# Substitutions in a minibinder against the heme-degrading monooxygenase HmoA

Target, HmoA from Actinomycetes (possibly one domain of it): MTVFVTVAAKVKPGSGPGFEEAFAKVSATVKGTPGHVSDRLLRDGSDADRFVLLGTWESEEKFRAWEDAPVHREMTVPFREFWAGPVERTIYHLAVDGADAPGAGR

Starting binder, 68 residues: DDKRRAFVAYFLSMLAREAGNRRLYRRYRREQDRALRAWEASGKPGSFSISSELREAIRRRIRREIRQ

The predicted pose of the binder on its target:
């Protein structure tokens, strides 16, 4: 089942643009990995130093295989060095897709 | 370079895992770790990037190895 993975954290003050560049490089490297569907980096509208990495994977098993790989730590060092606090990672399973909801809109 | 070799081994391990081949998965996982340690010891720069052509060659390679 498709999963959505979020990684939420603050980055070091003023380092947002650098973090965005680092994320883009890592995202480009991960593209094409078996099970990987897409990546997005979201900037908090109220706090320029808070971000959410949003990944989409074909299954939790394939995401965990990537997360557990020996290269994972070294591939993610470039953006992890920007973090200035605790990191919260959560795996979500799609419960409702609003596009598929009956009677959406009037 | 050693970073590139580590990522190639990673890609092979993921393809082996997808095919359910635990022996090849473990083999390439160990190669991954070995290449990373070599890179760290060398102190040399490197890149995890691999070309589309190389990714396709890797897919062909793993298919042959699984059939054996």
């Amino acid at each position: 089942m498709t999963v959505f993975v979020t990684v939420a954290a603050k980055v070091k003050p003023g380092s947002g643009p650098g973090f965005e560049e680092a994320f883009a490089k890592v995202s480009a490297t991960v593209k094409g990995t078996p099970g990987h569907v897409s990546d997005r980096l979201l900037r908090d509208g109220s706090d320029a130093d808070r971000f959410v990495l949003l990944g989409t994977w074909e299954s939790e098993e394939k995401f965990r295989a990537w997360e557990d790989a020996p290269v994972h730590r070294e591939m993610t060092v470039p953006f992890r060095e920007f973090w200035a606090g605790p990191v919260e990672r959560t795996i979500y399973h799609l419960a409702v897709d609003g596009a598929d909801a009956p009677g959406a809109g009037r | 370079d050693d970073k590139r070799r580590a990522f190639v081994a990673y890609f092979l391990s993921m393809l082996a895992r997808e095919a359910g081949n635990r022996r090849l998965y473990r083999r390439y996982r160990r190669e991954q770790d070995r290449a990373l340690r070599a890179w760290e010891a060398s102190g040399k720069p490197g890149s995890f990037s691999i070309s589309s052509e190389l990714r396709e060659a890797i897919r062909r390679r793993i298919r042959r190895e699984i059939r054996q």

The site took in the target stretches from Ala28 to Pro34 and from Glu61 to Met75. Binder helix 1 lay across both, helix 2 sat against target Pro70, Val71 and Glu74, and helix 3 reached the backbone near target Gly32. All structures and binding changes here were computed by structure prediction, and none was measured.

Every substitution was in the binder, and each trial was built on and compared with the incumbent, the best design up to that point.

## Helix 2 at target Val71

Trial 1 was Gln32Arg. The glutamine rested against target Pro70 and Val71 and hydrogen-bonded to the Val71 backbone. The substitution was predicted to destabilize the complex severely. The variant could not be placed reliably on the target, so its contacts were unknown. A long, charged side chain may have been a poor fit for a spot suited to a neutral amide.

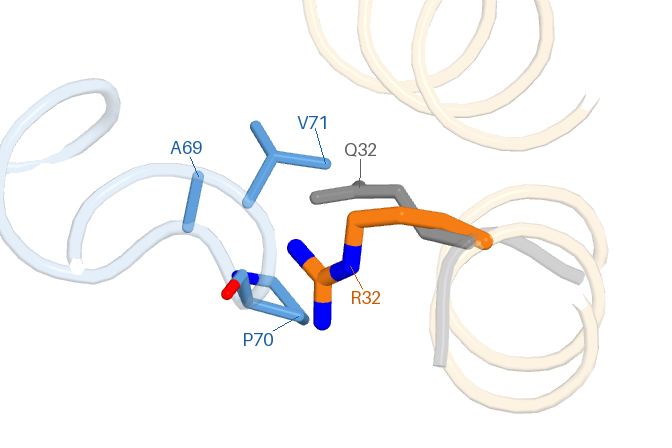
Gln32Arg laid onto the earlier design's pose near target Ala69, Pro70 and Val71, with the old side chain gray, the new one orange and target residues blue. Only one of the repeated predictions is pictured each time, with dashes for its possible hydrogen bonds; the discussion ignores those that don't recur across predictions.

## Around target Gly32

Trial 2, Leu15Trp, replaced a helix 1 leucine that touched only target Pro34. It was predicted to stabilize the complex greatly and became the incumbent. Tryptophan kept Pro34 and added a hydrogen bond to the target's Gly32 backbone, probably because indole offers both a flat packing face and an NH donor. Other contacts shifted too: binder Lys44 gained a salt bridge with target Glu74, and binder Tyr10 traded packing on target Thr33 and Trp66 for Met75.

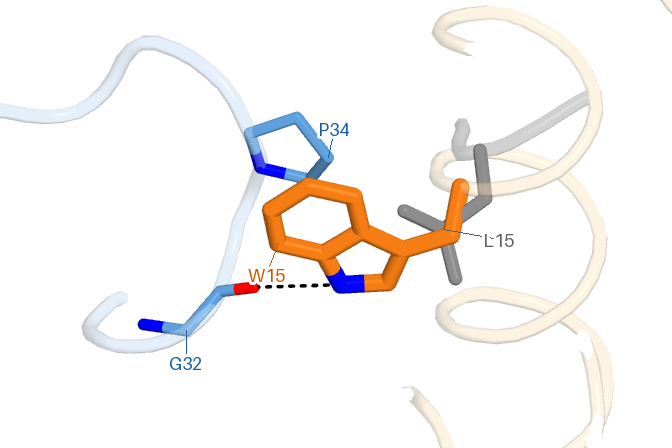
Leu15Trp beside target Gly32 and Pro34.

Trial 3 tested Arg55Leu in helix 3, where the arginine hydrogen-bonded to the backbone of target Ala28 and Lys31. The change was predicted to be helpful and was carried forward. Leucine gave up those bonds and lay against target Gly32. Glycine leaves its backbone exposed, and covering it with a nonpolar group may have been worth more than hydrogen bonds from a flexible arginine.

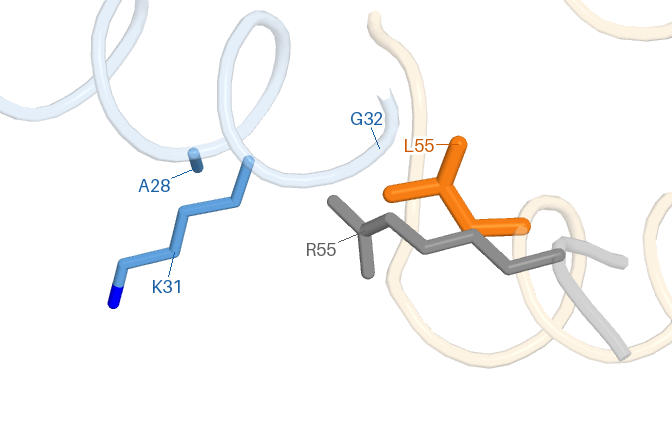
Arg55Leu with target Ala28, Lys31 and Gly32.

## The charged edge at target Glu61 and Lys62

In trial 4, Arg17Ser removed a side chain that formed a salt bridge with target Glu61 and leaned on Ala65. This was predicted to be harmful. Serine made no lasting contact with the target, presumably lacking both the reach and the charge.

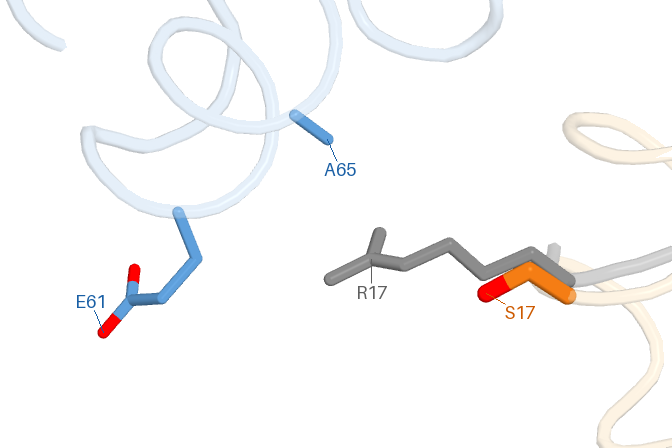
Arg17Ser near target Glu61 and Ala65.

Trial 5 was Glu18Asp. The glutamate touched target Pro34 and paired with Lys62, but also sat near the like charge of Glu58. Shortening it was predicted to be harmless, with no real gain, and the incumbent stayed. Aspartate held on to Pro34 and Lys62 and was no longer close to Glu58. Either acid apparently served.

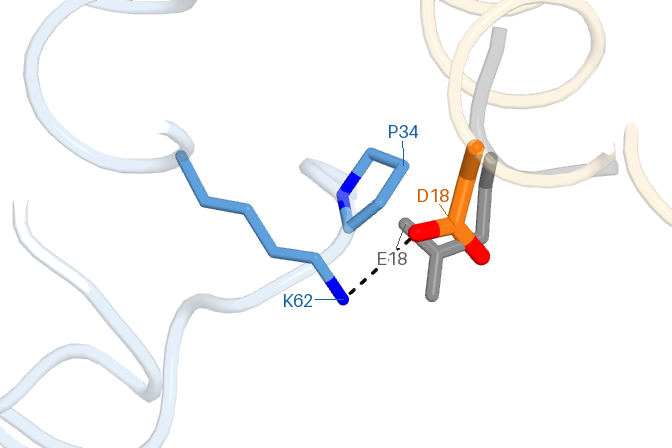
Glu18Asp with target Pro34 and Lys62.

## The packed faces of helices 1 and 2

Trial 6, Met14Trp, enlarged a residue lying against target Pro34 and Ala65. The prediction was a strongly destabilized complex. No dependable binding arrangement emerged, perhaps because a rigid indole could not fit where the slim methionine had.

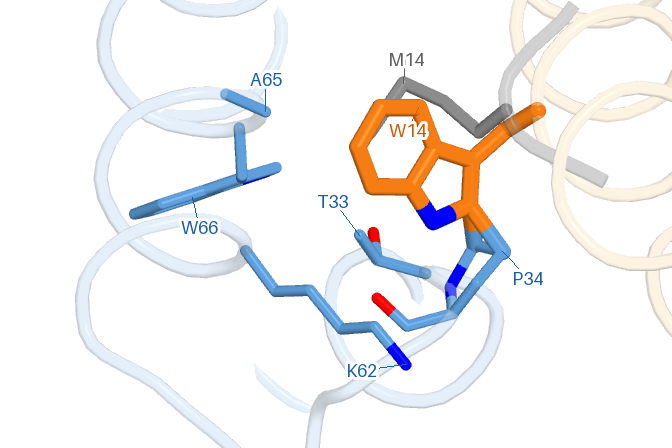
Met14Trp among target Thr33, Pro34, Lys62, Ala65 and Trp66.

Trial 7 made Phe11His, at a ring that covered target Thr29 and Gly32. It was predicted to be very harmful. Histidine still touched Gly32 and even hydrogen-bonded to the Thr29 backbone, while binder Lys44 lost its salt bridge. The new bond probably could not repay the loss of a larger, nonpolar ring.

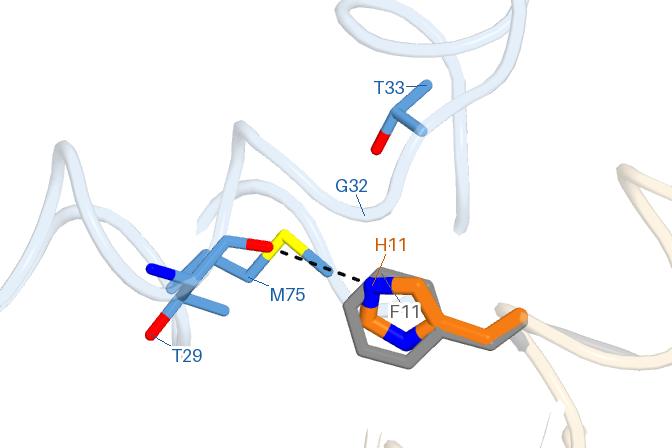
Phe11His with target Thr29, Gly32, Thr33 and Met75.

Leu36Tyr, in trial 8, changed a helix 2 residue that contacted both Pro70 and Val71 of the target. A large destabilization was predicted. Tyrosine reached only Pro70, and binder Arg29 slipped off that proline, although binder Phe7 and Phe11 picked up contacts. The site seemed to prefer leucine's shape to a long, flat ring.

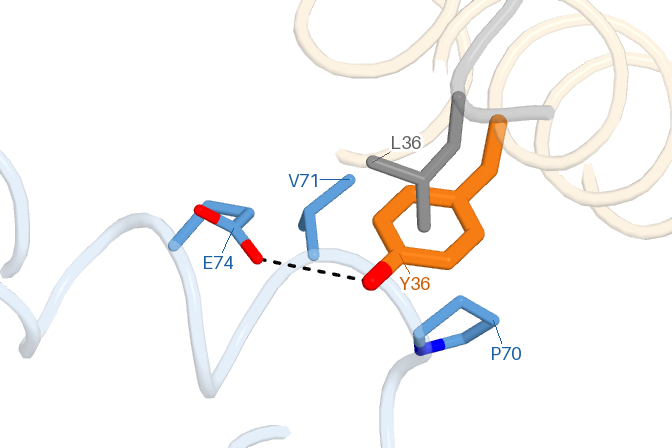
Leu36Tyr near target Pro70, Val71 and Glu74.

Trial 9 was Gln32Met, at the glutamine that touched target Pro70 and Val71 and bonded to the latter's backbone. The complex was predicted to be much less stable. Methionine preserved the packing but not the hydrogen bond, and new helix 1 contacts with target Trp66 and Met75 did not compensate. Similar size without the amide was apparently not enough.

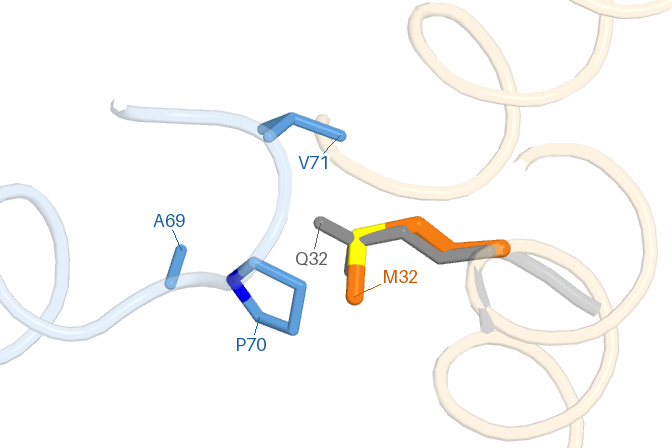
Gln32Met beside target Ala69, Pro70 and Val71.

Trial 10 put Phe11Asp over target Thr29 and Gly32, which the phenyl ring had covered. This was predicted to be highly damaging, and the binder had no trustworthy placement. As with histidine, the likely problem was a smaller, polar group on a patch that favored nonpolar cover.

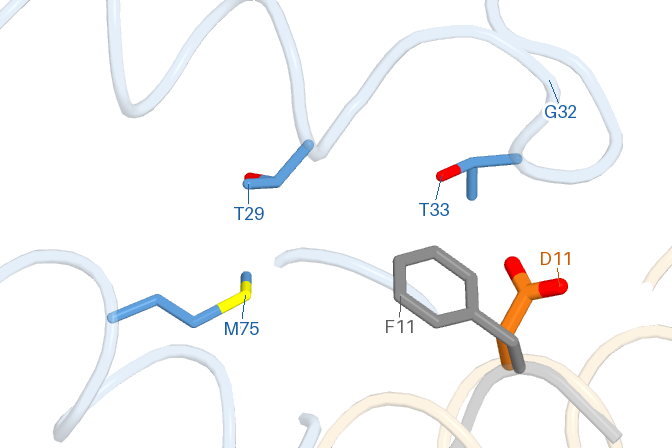
Phe11Asp with target Thr29, Gly32, Thr33 and Met75.

## Helix 1 along target Pro34

Trial 11 combined Ala6Phe and Glu18Tyr. The alanine only grazed target Val71, while the glutamate touched Pro34 and paired with Lys62, close to Glu58. Together the substitutions were predicted to destabilize the complex sharply, and the binding geometry was left uncertain. Added bulk or the loss of the acid could have been responsible, and neither change was tested alone.

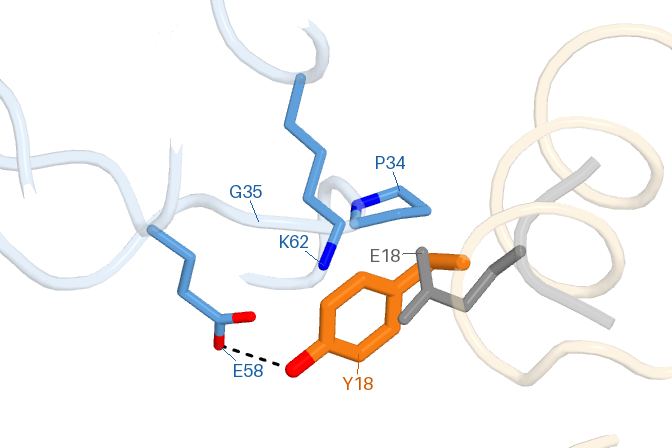
Glu18Tyr near target Pro34, Gly35, Glu58 and Lys62.

Met14Glu, trial 12, introduced a charge where methionine met target Pro34 and Ala65. The predicted effect was harmful. Glutamate kept only Pro34, binder Arg17 lost its salt bridge to target Glu61, and binder Tyr10 lost a hydrogen bond to target Thr33. A carboxylate probably suited this nonpolar spot poorly and unsettled its neighbors.

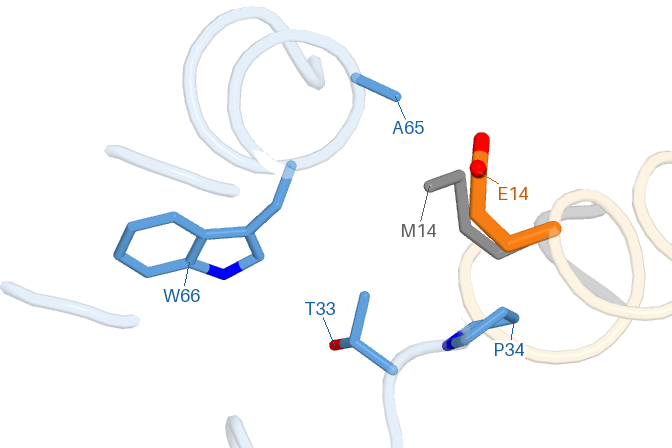
Met14Glu among target Thr33, Pro34, Ala65 and Trp66.

Trial 13, Trp15Leu, restored the starting residue in place of the indole that lay on target Pro34 and bonded to the Gly32 backbone. The reversal was predicted to be very harmful. Leucine still touched Pro34, but the hydrogen bond and binder Lys44's salt bridge both disappeared. This mirrored trial 2 and suggested that tryptophan still mattered with Leu55 present.

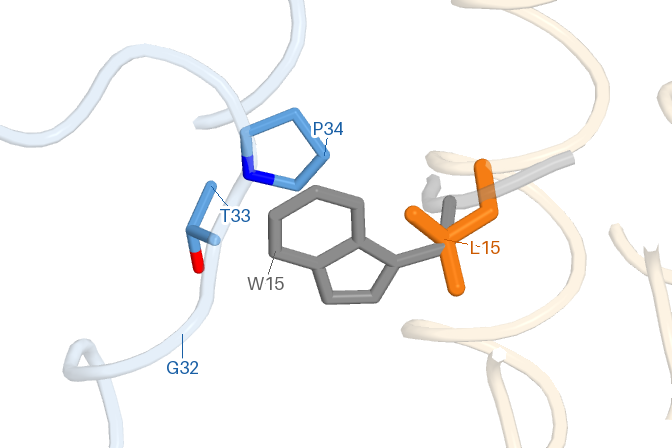
Trp15Leu with target Gly32, Thr33 and Pro34.

## The flanks at target Lys62 and Pro70

Trial 14 paired Glu18Asp with Asp33Glu. Binder Glu18 contacted target Pro34 and Lys62 near Glu58, and binder Asp33 just brushed target Pro70. The pair was predicted to stabilize the complex, giving a new incumbent. Asp18 behaved as in trial 5, while the longer Glu33 settled against Pro70. Since Glu18Asp alone had made no real difference, Glu33's extra reach was the likelier cause, though the two may have acted together.

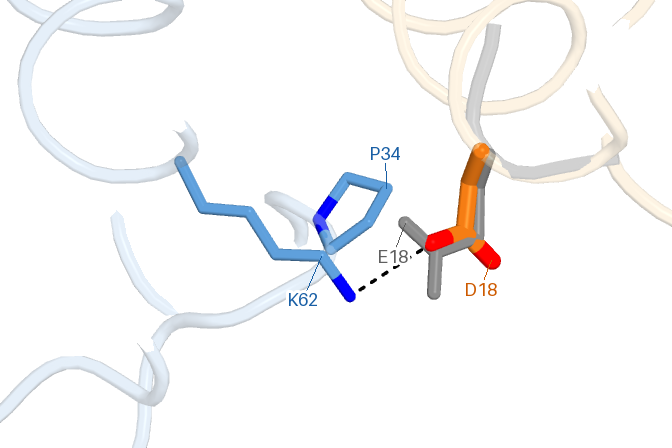
Glu18Asp with target Pro34 and Lys62.

In trial 15, Gln32Glu swapped amide for acid at the residue touching target Pro70 and Val71 and bonding to the Val71 backbone. It was predicted to be severely harmful. Glutamate kept all of these contacts, and the only loss was between binder Arg17 and target Ala65, so the contacts did not explain the drop. The cost of partly burying a charge was one possibility.

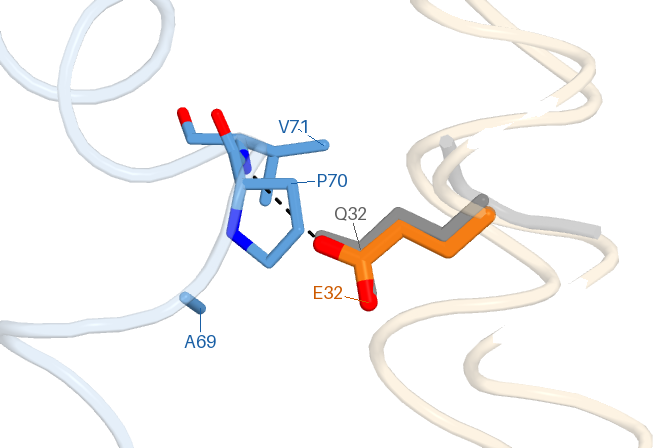
Gln32Glu beside target Ala69, Pro70 and Val71.

Trial 16 brought together Asp18Leu and Leu36Val. The aspartate touched target Pro34 and paired with Lys62, and the leucine spanned target Pro70 and Val71. The combination was predicted to destabilize the complex heavily. Leu18 could not form the salt bridge and Val36 fell short of Val71. Binder Trp15's hydrogen bond and Lys44's salt bridge also vanished. Either substitution could have done the damage.

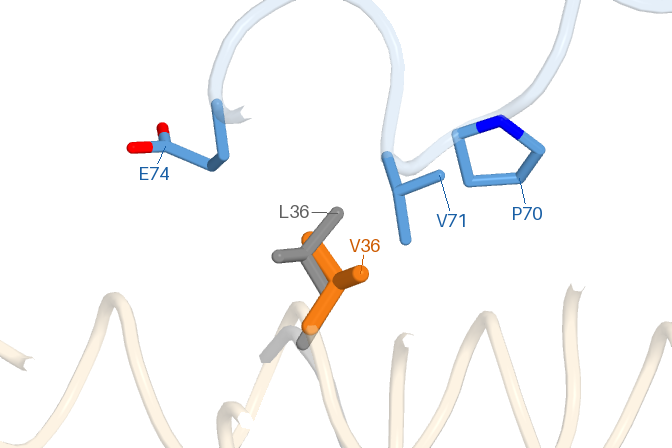
Leu36Val near target Pro70, Val71 and Glu74.

## The binder loop and the neighbors of Trp15

Trial 17 made Lys44Gln and Ile50Phe in the binder loop. The lysine paired with target Glu74, close to the like charge of Arg73, and the isoleucine rested on target Thr29. The two were predicted to be harmful together. Gln44 had no persistent target contact, and Phe50 left Thr29 for target Ala28, Lys31 and Gly32. The lost salt bridge or the relocated packing might each account for the result.

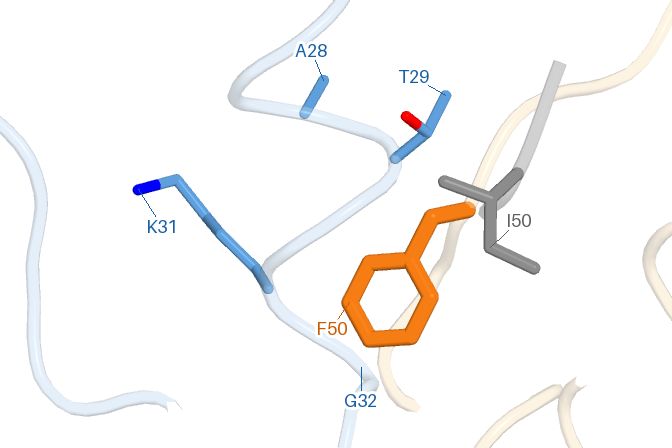
Ile50Phe with target Ala28, Thr29, Lys31 and Gly32.

Trial 18 combined Met14Leu, at the contact with target Pro34 and Ala65, and Leu55Met, at the contact with target Gly32. A large loss of stability was predicted. Both new residues kept those partners, but binder Phe7 left target Thr29, and binder Tyr10 lost target Thr33 and Met75. Altered side-chain shape may have shifted helix 1, though the blame could not be assigned to either substitution.

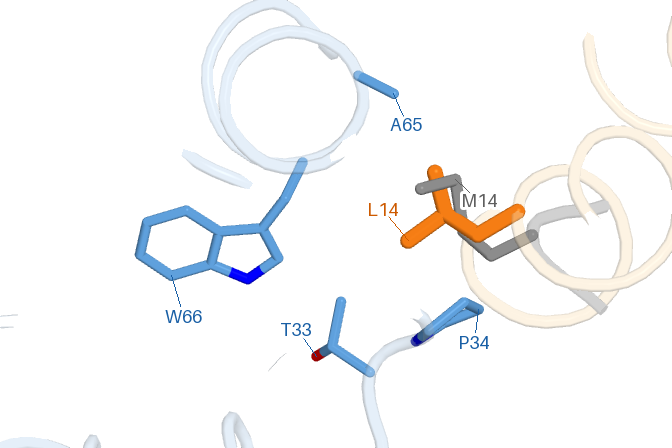
Met14Leu among target Thr33, Pro34, Ala65 and Trp66.

## What this target wants from a binder

The best design came from trial 14 and carried Leu15Trp, Glu18Asp, Asp33Glu and Arg55Leu. Its interface was confidently modelled, and it was predicted to form a far more stable complex than the starting binder.

Final binder: DDKRRAFVAYFLSMWARDAGNRRLYRRYRREQERALRAWEASGKPGSFSISSELLEAIRRRIRREIRQ

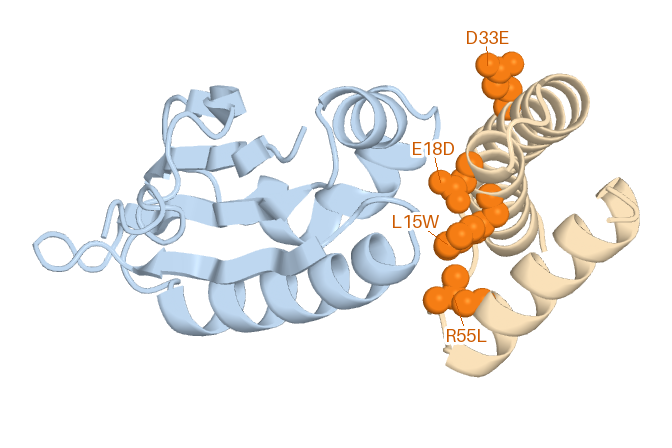
The whole final complex, with the target pale blue, the binder pale orange and side chains that differ from the start as orange spheres.

Over target Thr29 to Pro34, the predictions favored nonpolar cover from the binder: Phe11 on Thr29 and Gly32, a slim Met14 between Pro34 and Ala65, and Leu55 on Gly32. Trp15 gave the largest predicted gain, combining packing with a backbone hydrogen bond. Binder Phe7 and Tyr10 bridged from this stretch to target Val71 and Met75, but were never varied.

At target Pro70 and Val71, the predictions favored a neutral amide at binder position 32 and leucine at 36, probably helped by glutamate at 33. At the edges they favored complementary charge, with binder Arg17 facing target Glu61 and either acid at binder position 18 facing target Lys62. Binder Lys44 opposite target Glu74 also looked useful, though the cases for keeping a charge at 18 and 44 rested on double substitutions.

The predictions argued against polar residues at binder position 11, charge or a bulky ring at 14, a short side chain at 17, tyrosine at 36, and all three replacements tried for Gln32. Even near matches in shape, such as Gln32Glu, could keep their own contacts and still be predicted to destabilize the complex badly.